Designing a minibinder for a TACK group PIN domain nuclease

The site on this PIN domain nuclease, from the TACK group of archaea, mixed acidic side chains with exposed aromatic and aliphatic ones. A binder had to cover the greasy patches without stranding carboxylates away from water or a polar partner.

Target sequence: MPRQQRAVIDTNILIFDTFEDTENHAEASSLLNSLTEWIIPSLVIHEYIWALRGLGLGFREAREKTLEYLLDAKTTLVQVKLEDILHSLRRSTNFQDYNDLVILSTAQRTVKVLATYDQELRRRALSVGMQVLP

Starting binder, 87 residues: MRRRLSLRDLILSDLSEREQREFFKRQLRRFLRMFRRGGDDGGDPFSWRVLRIRAFFFLSRLKSFFEEGDDDEELRRLARRVRRRLR

In silico complex, binder last:
Amino acid sequence: MPRQQRAVIDTNILIFDTFEDTENHAEASSLLNSLTEWIIPSLVIHEYIWALRGLGLGFREAREKTLEYLLDAKTTLVQVKLEDILHSLRRSTNFQDYNDLVILSTAQRTVKVLATYDQELRRRALSVGMQVLP
Amino acid sequence: MRRRLSLRDLILSDLSEREQREFFKRQLRRFLRMFRRGGDDGGDPFSWRVLRIRAFFFLSRLKSFFEEGDDDEELRRLARRVRRRLR
Repeated sequence: MPRQQRAVIDTNILIFDTFEDTENHAEASSLLNSLTEWIIPSLVIHEYIWALRGLGLGFREAREKTLEYLLDAKTTLVQVKLEDILHSLRRSTNFQDYNDLVILSTAQRTVKVLATYDQELRRRALSVGMQVLP
Repeated sequence: MRRRLSLRDLILSDLSEREQREFFKRQLRRFLRMFRRGGDDGGDPFSWRVLRIRAFFFLSRLKSFFEEGDDDEELRRLARRVRRRLR
């Protein structure tokens, strides 16, 4: 049994971990606790902050939550690379695909394990042989 | 440990049940309008993906609300329409 459990973390995992009064909170929180490393693409941080704004959180609180994830001992921030951008631009058929495929490329070149609740992103990850959590 | 937040405390704590239903209806109608218009609301730099994340989150919250016996048919219809767009 491997001791190290690592995954690329999609934005909705962080959102459900943040808000305790949703159905997915307990599962998302347990997943994050069980992992030894959270590989977070930089794009996910941008999405997280804007999603918090969209849910009505003030900037001060959004900043505090975002820093908490970034500074967690388990977090490895992974920058978007040219290869991720090219992967997405070559395969996207519309604006809706772009961010999904950047995140997918990031997972493919790192650990090939993606944590997400997004069913379309799950389908894409499985189609290229990745493990998807939960 | 990680700081946990409550959507109820953040947005809904001062709202009556009727006001909460109207808040959710407004959000769902906004999502449907933005889905029809391609997801750009002019104020969100990651608009399509963030739109989907927010809609998914609101639908997840509403599931608990409906399980508590809410009989607002318009709210249920709006939720079903948004869910179809997220599939």

The minibinder met the site mainly through its N-terminal segment, its third helix and the loop preceding that helix. All structures and binding outcomes here were predicted by computer, not measured. Each step made substitutions in the incumbent, the best binder so far, and they were carried forward only where stated.

1. In p.Arg8Leu/p.Phe46Gln, Arg8 had made a backbone hydrogen bond to target Asp21, while Phe46 lay against target Leu43, His46, Glu47 and Trp50. The pair was predicted to be tolerated. Leu8 kept the bond and Gln46 touched only Glu47, suggesting that the ring was dispensable or that new contacts elsewhere compensated.

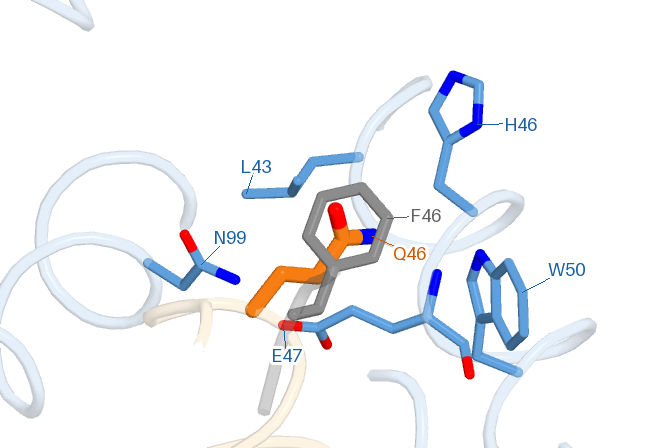
Binder p.Phe46Gln, with the old side chain gray, the new one orange, and target residues including His46, Glu47 and Trp50 blue. Throughout, dashed lines are the polar contacts of just the one model drawn; the text follows the consensus of the predictions, so the two can differ.

2. The substitution p.Arg61Leu replaced an arginine hydrogen-bonded to the backbone of target Asp21. It was predicted to improve binding and became the incumbent. Leu61 rested against Asp21 instead, so a smaller, uncharged side chain may have fitted more comfortably.

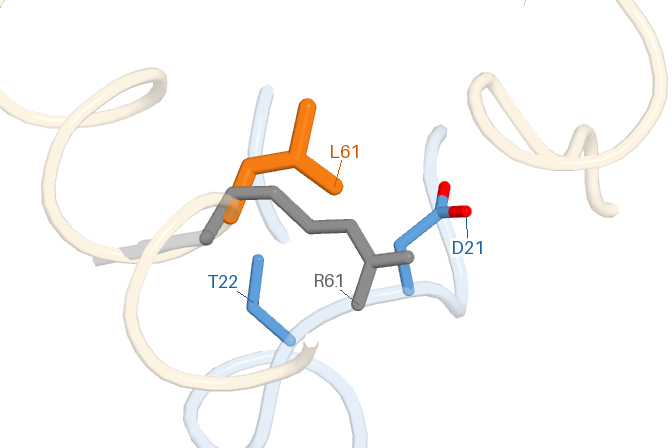
Binder p.Arg61Leu beside target Asp21 and Thr22.

3. Next came p.Arg4Lys/p.Val50His/p.Phe56Val. On the target, Arg4 had touched Glu20 and His25; Val50, Glu47, Trp50 and Ala51; and Phe56, Phe16 and Tyr117. The set was expected to reduce affinity. Lys4 lost a salt bridge to Glu20, His50 bonded to Glu47's backbone, and Val56 only grazed the target. Lost aromatic packing was one plausible cause.

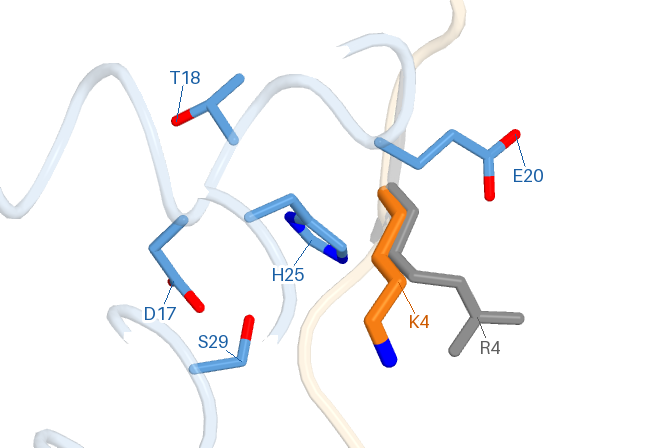
Binder p.Arg4Lys near target Glu20 and His25.

4. Before p.Met1Leu/p.Phe46Tyr/p.Leu61Phe, Met1 brushed target Glu68, Phe46 occupied the patch around target Trp50, and Leu61 met target Asp21. The combination was computed to be unfavorable. Each replacement kept the same partners, leaving no clear explanation, although binder Ser64 lost a hydrogen bond to Asp21's backbone.

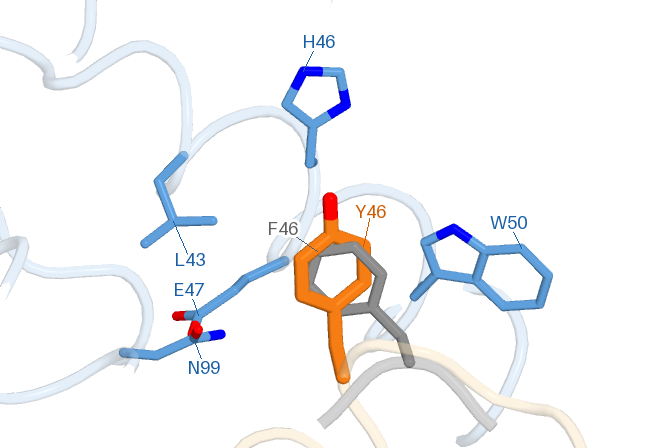
Binder p.Phe46Tyr with target Leu43, His46, Glu47 and Trp50.

5. With p.Trp48Met/p.Arg49Leu/p.Arg52Lys, the third helix changed. Trp48 had contacted target Gln96, and the arginines together formed salt bridges with target Asp10, Glu47, Asp100 and Asp118. The result was predicted to be severely damaging. The binder could no longer be placed reliably, probably because the acidic cluster needed those arginines, though no substitution was isolated.

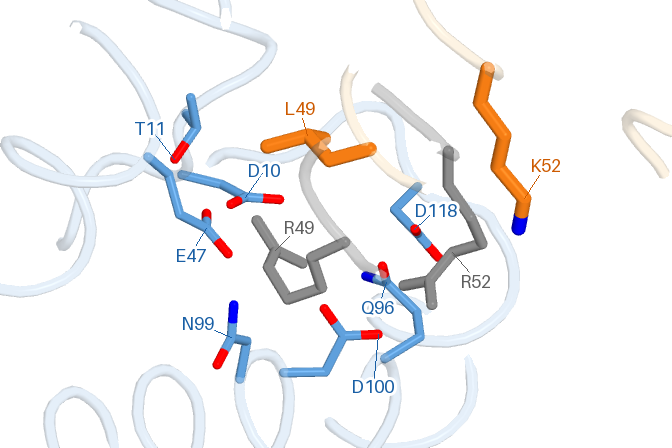
Binder p.Arg49Leu/p.Arg52Lys with target Asp10, Glu47, Asp100 and Asp118.

6. In p.Arg3Ile/p.Leu61Ala, Arg3 had paired with target Glu61 and Glu64, and Leu61 had leaned on target Asp21. Predicted binding was essentially unchanged. Ile3 packed against target Glu64, Lys65 and Glu68 and retained the backbone hydrogen bonds, while Ala61 made little contact. Perhaps losing arginine had mattered more than gaining leucine at binder position 61.

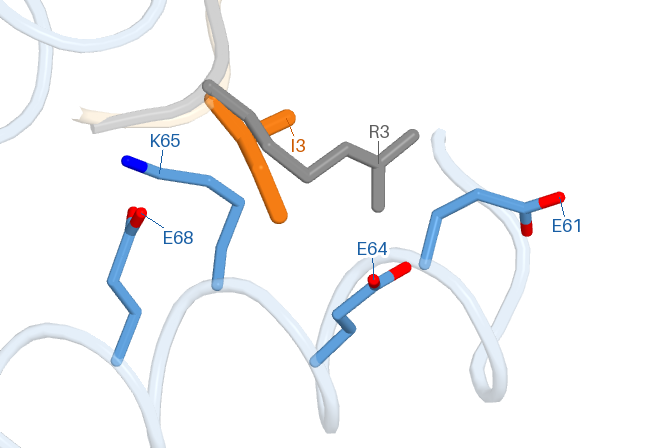
Binder p.Arg3Ile among target Glu61, Glu64, Lys65 and Glu68.

7. The pair p.Val50Ala/p.Arg52Glu altered a valine against target Glu47, Trp50 and Ala51, and an arginine bridging target Asp100 and Asp118. This design was predicted to bind far more weakly. Ala50 had no lasting contact, and Glu52 hydrogen-bonded to target Gln96. Charge reversal beside the aspartates was a likely cost, possibly compounded by lost packing.

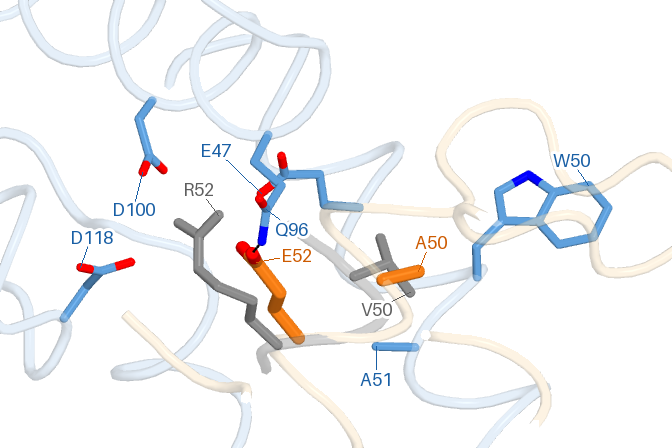
Binder p.Val50Ala/p.Arg52Glu near target Trp50, Gln96, Asp100 and Asp118.

8. Before p.Leu7Tyr/p.Phe65Leu, Leu7 touched target Phe19 and Leu55 and bonded through its backbone to target Asp21; Phe65 had no stable partner. The pair was expected to enhance affinity and was carried forward. Tyr7 kept those contacts and added a hydrogen bond to Leu55's backbone. That seemed the likelier contribution, since binder Leu65 stayed unengaged.

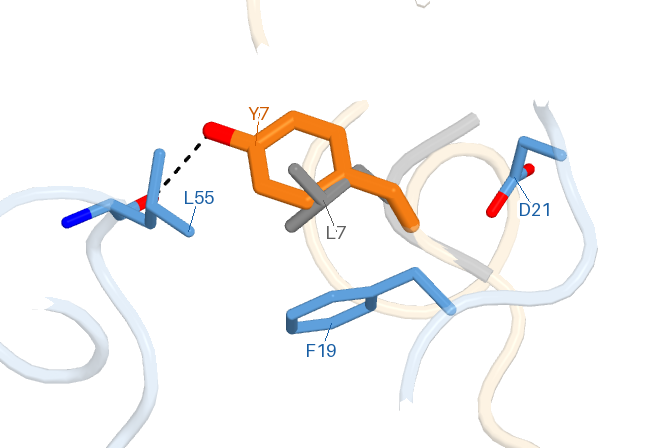
Binder p.Leu7Tyr beside target Phe19, Asp21 and Leu55.

9. Then p.Tyr7Val/p.Leu10Tyr exchanged that tyrosine and a leucine that skimmed target Leu57. It was predicted to impair binding. Tyr10 reached target Leu57 and Glu61, but Val7 lost both packing and hydrogen bonding with target Leu55, consistent with a need for reach at binder position 7.

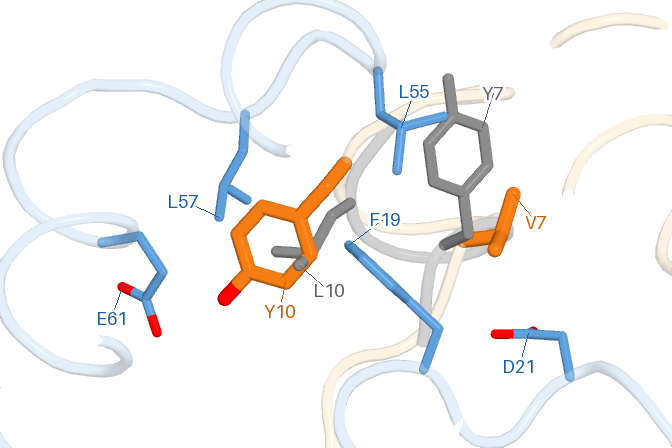
Binder p.Tyr7Val/p.Leu10Tyr with target Phe19, Leu55, Leu57 and Glu61.

10. The substitutions p.Arg8Gln/p.Phe46Trp revisited the backbone bond to target Asp21 and the ring beside target Trp50. Their computed effect was about neutral. Gln8 preserved the bond, which needed no particular side chain. Trp46 additionally reached target Asn99, but extra packing there apparently offered little.

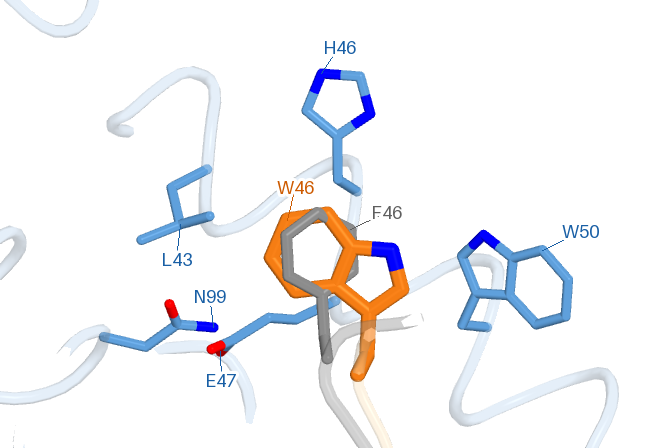
Binder p.Phe46Trp near target His46, Trp50 and Asn99.

11. In p.Arg4Tyr/p.Gly39Val/p.Ile53Thr, Arg4 had rested on target His25, Gly39 had no steady partner, and Ile53 touched target Thr11 and Asn12. Predicted to bind more tightly, this design became the incumbent. Tyr4 met target Asp17 and His25 and hydrogen-bonded to target Ser29, Thr53 contacted target Asn12 and Ile15, and Val39 stayed free. Binder Phe46 shed contacts as binder Asp44 settled against target Trp50 and Arg53. Any of these shifts could have helped.

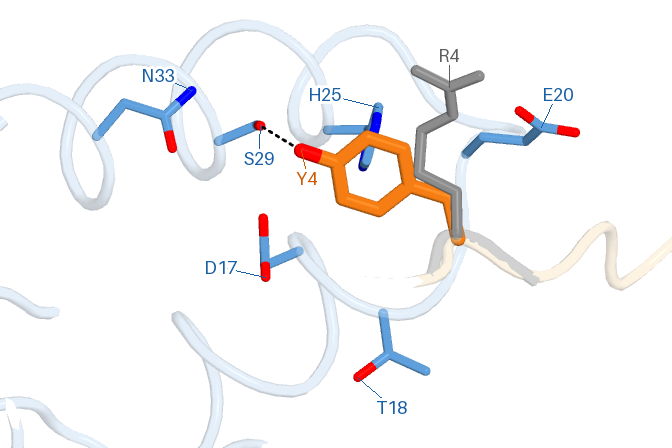
Binder p.Arg4Tyr with target Asp17, His25 and Ser29.

12. The set p.Tyr4Arg/p.Trp48Arg/p.Glu68Lys replaced that tyrosine, the tryptophan on target Gln96, and a binder glutamate without lasting contacts. It was computed to be unfavorable. Arg48 kept Gln96 and Lys68 remained unengaged. Arg4 paired with target Glu20, which may not have repaid the loss of target Asp17 and Ser29.

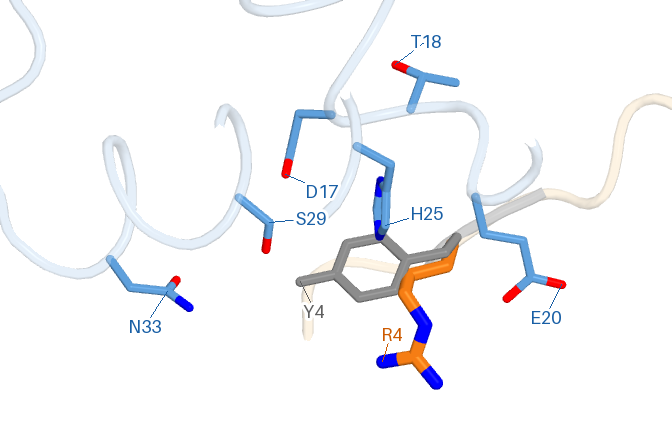
Binder p.Tyr4Arg near target Asp17, Glu20, His25 and Ser29.

13. Alone, p.Ser64Gly removed a hydroxyl bonded to the backbone of target Asp21. It was expected to reduce affinity sharply. Gly64 only brushed target Asp21 and Glu23. The missing bond probably mattered, and glycine's flexibility may also have loosened the helix.

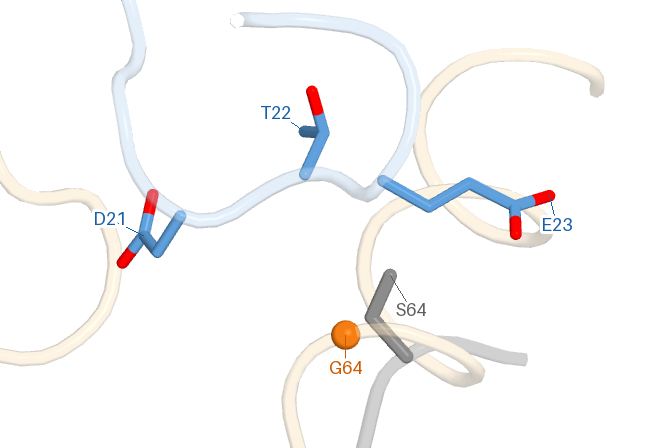
Binder p.Ser64Gly beside target Asp21, Thr22 and Glu23.

14. Before p.Tyr4Arg/p.Leu10Ile/p.Ser64Gly, Tyr4 and Ser64 bonded to target Ser29 and Asp21 respectively, and Leu10 grazed target Leu57. The trio was predicted to impair binding greatly. Ile10 packed against Leu57 and Arg4 against target Glu20 and His25, but both hydrogen bonds vanished. Given step 13, glycine alone could have explained the drop.

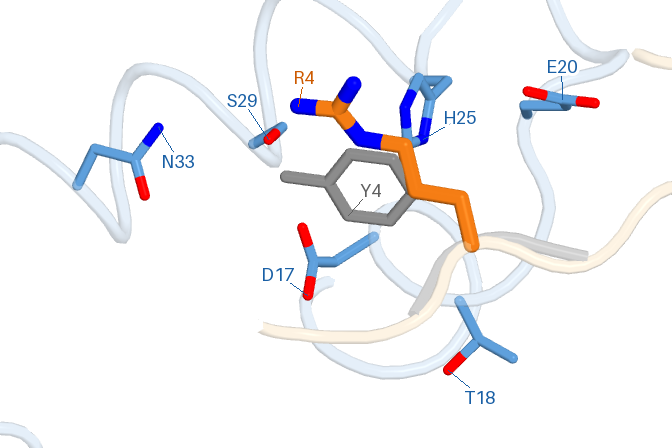
Binder p.Tyr4Arg with target Glu20, His25 and Ser29.

15. Next, p.Tyr4Phe/p.Arg52Gln/p.Phe56Trp changed the residues meeting target Ser29, target Asp100 and Asp118, and target Phe16 and Tyr117. Weaker binding was predicted. Phe4 kept its packing without the hydrogen bond, Gln52 lost the salt bridges, and Trp56 added target Asn12. The polar losses plausibly outweighed the added contact.

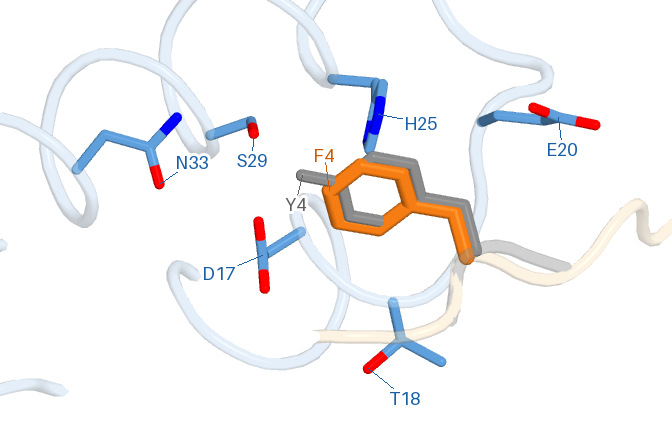
Binder p.Tyr4Phe beside target Asp17, His25 and Ser29.

16. In p.Ile11Met/p.Lys63Ala, Ile11 had lightly touched target Leu55 and Gly56, while Lys63 lacked a steady partner. The pair was predicted to be damaging. Met11 rested on Gly56 and Ala63 skimmed target Glu23, which did not explain the result. Elsewhere, binder Asp44 lost its salt bridge to target Arg53.

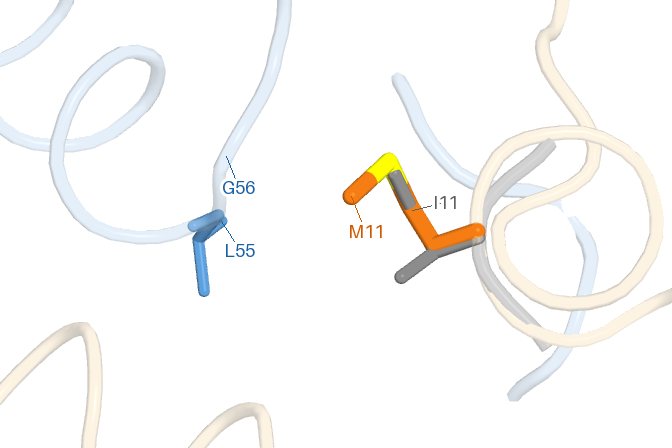
Binder p.Ile11Met near target Leu55 and Gly56.

17. The set p.Arg33Glu/p.Trp48Arg/p.Ser64Gly altered an unengaged arginine, the tryptophan on target Gln96, and the serine bonded to target Asp21. It was computed to be strongly unfavorable. Arg48 gained a salt bridge to target Glu120, but Gly64 again lacked the hydrogen bond, making it the likeliest cause.

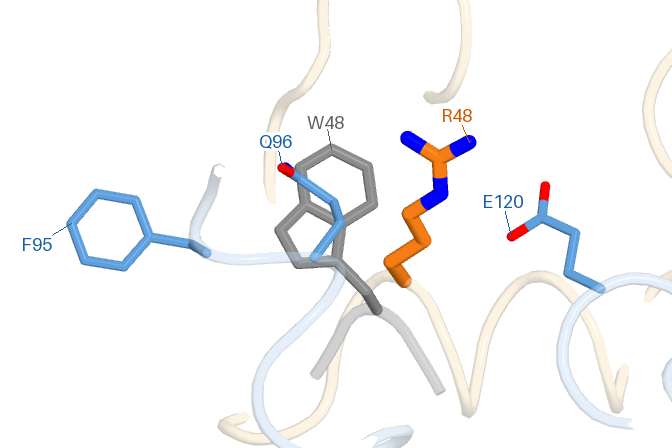
Binder p.Trp48Arg with target Phe95, Gln96 and Glu120.

The best design came from step 11 and carried p.Arg4Tyr/p.Leu7Tyr/p.Gly39Val/p.Ile53Thr/p.Arg61Leu/p.Phe65Leu. It was predicted to bind far more tightly than the start, with a confidently modelled interface.

Final sequence: MRRYLSYRDLILSDLSEREQREFFKRQLRRFLRMFRRGVDDGGDPFSWRVLRTRAFFFLSLLKSLFEEGDDDEELRRLARRVRRRLR

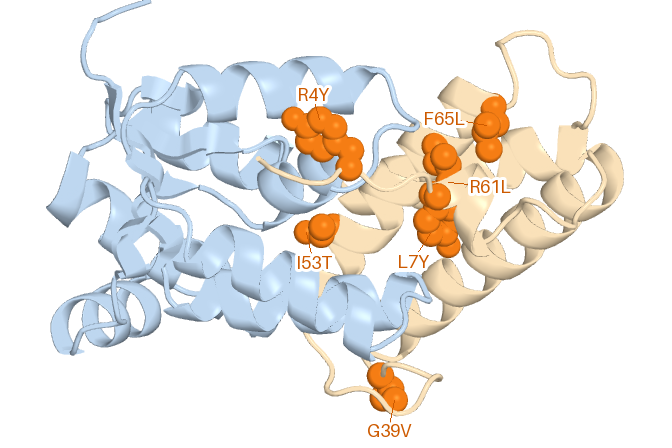
The final complex, with the target pale blue, the binder pale orange, and side chains differing from the start as orange spheres.

The predictions favored arginines at binder positions 49 and 52, facing the target's acidic cluster, and serine at 64, bonding to the backbone of target Asp21. They also favored designs with tyrosines at binder positions 4 and 7, combining ring packing with hydrogen bonds to target Ser29 and Leu55. Binder Phe56 and Phe57 covered the hydrophobic surface around target Phe16, the N-terminal backbone supplied further hydrogen bonds, and binder Asp44 paired with target Arg53.

Leucine was preferred to arginine at binder position 61, while positions 3, 8 and 46 appeared permissive. The clearest thing to avoid was glycine at 64. On the less direct evidence of combined substitutions, the predictions also disfavored replacing the arginines at 49 and 52, removing the hydroxyl at 4, or shrinking the aromatic side chains at 7 and 56.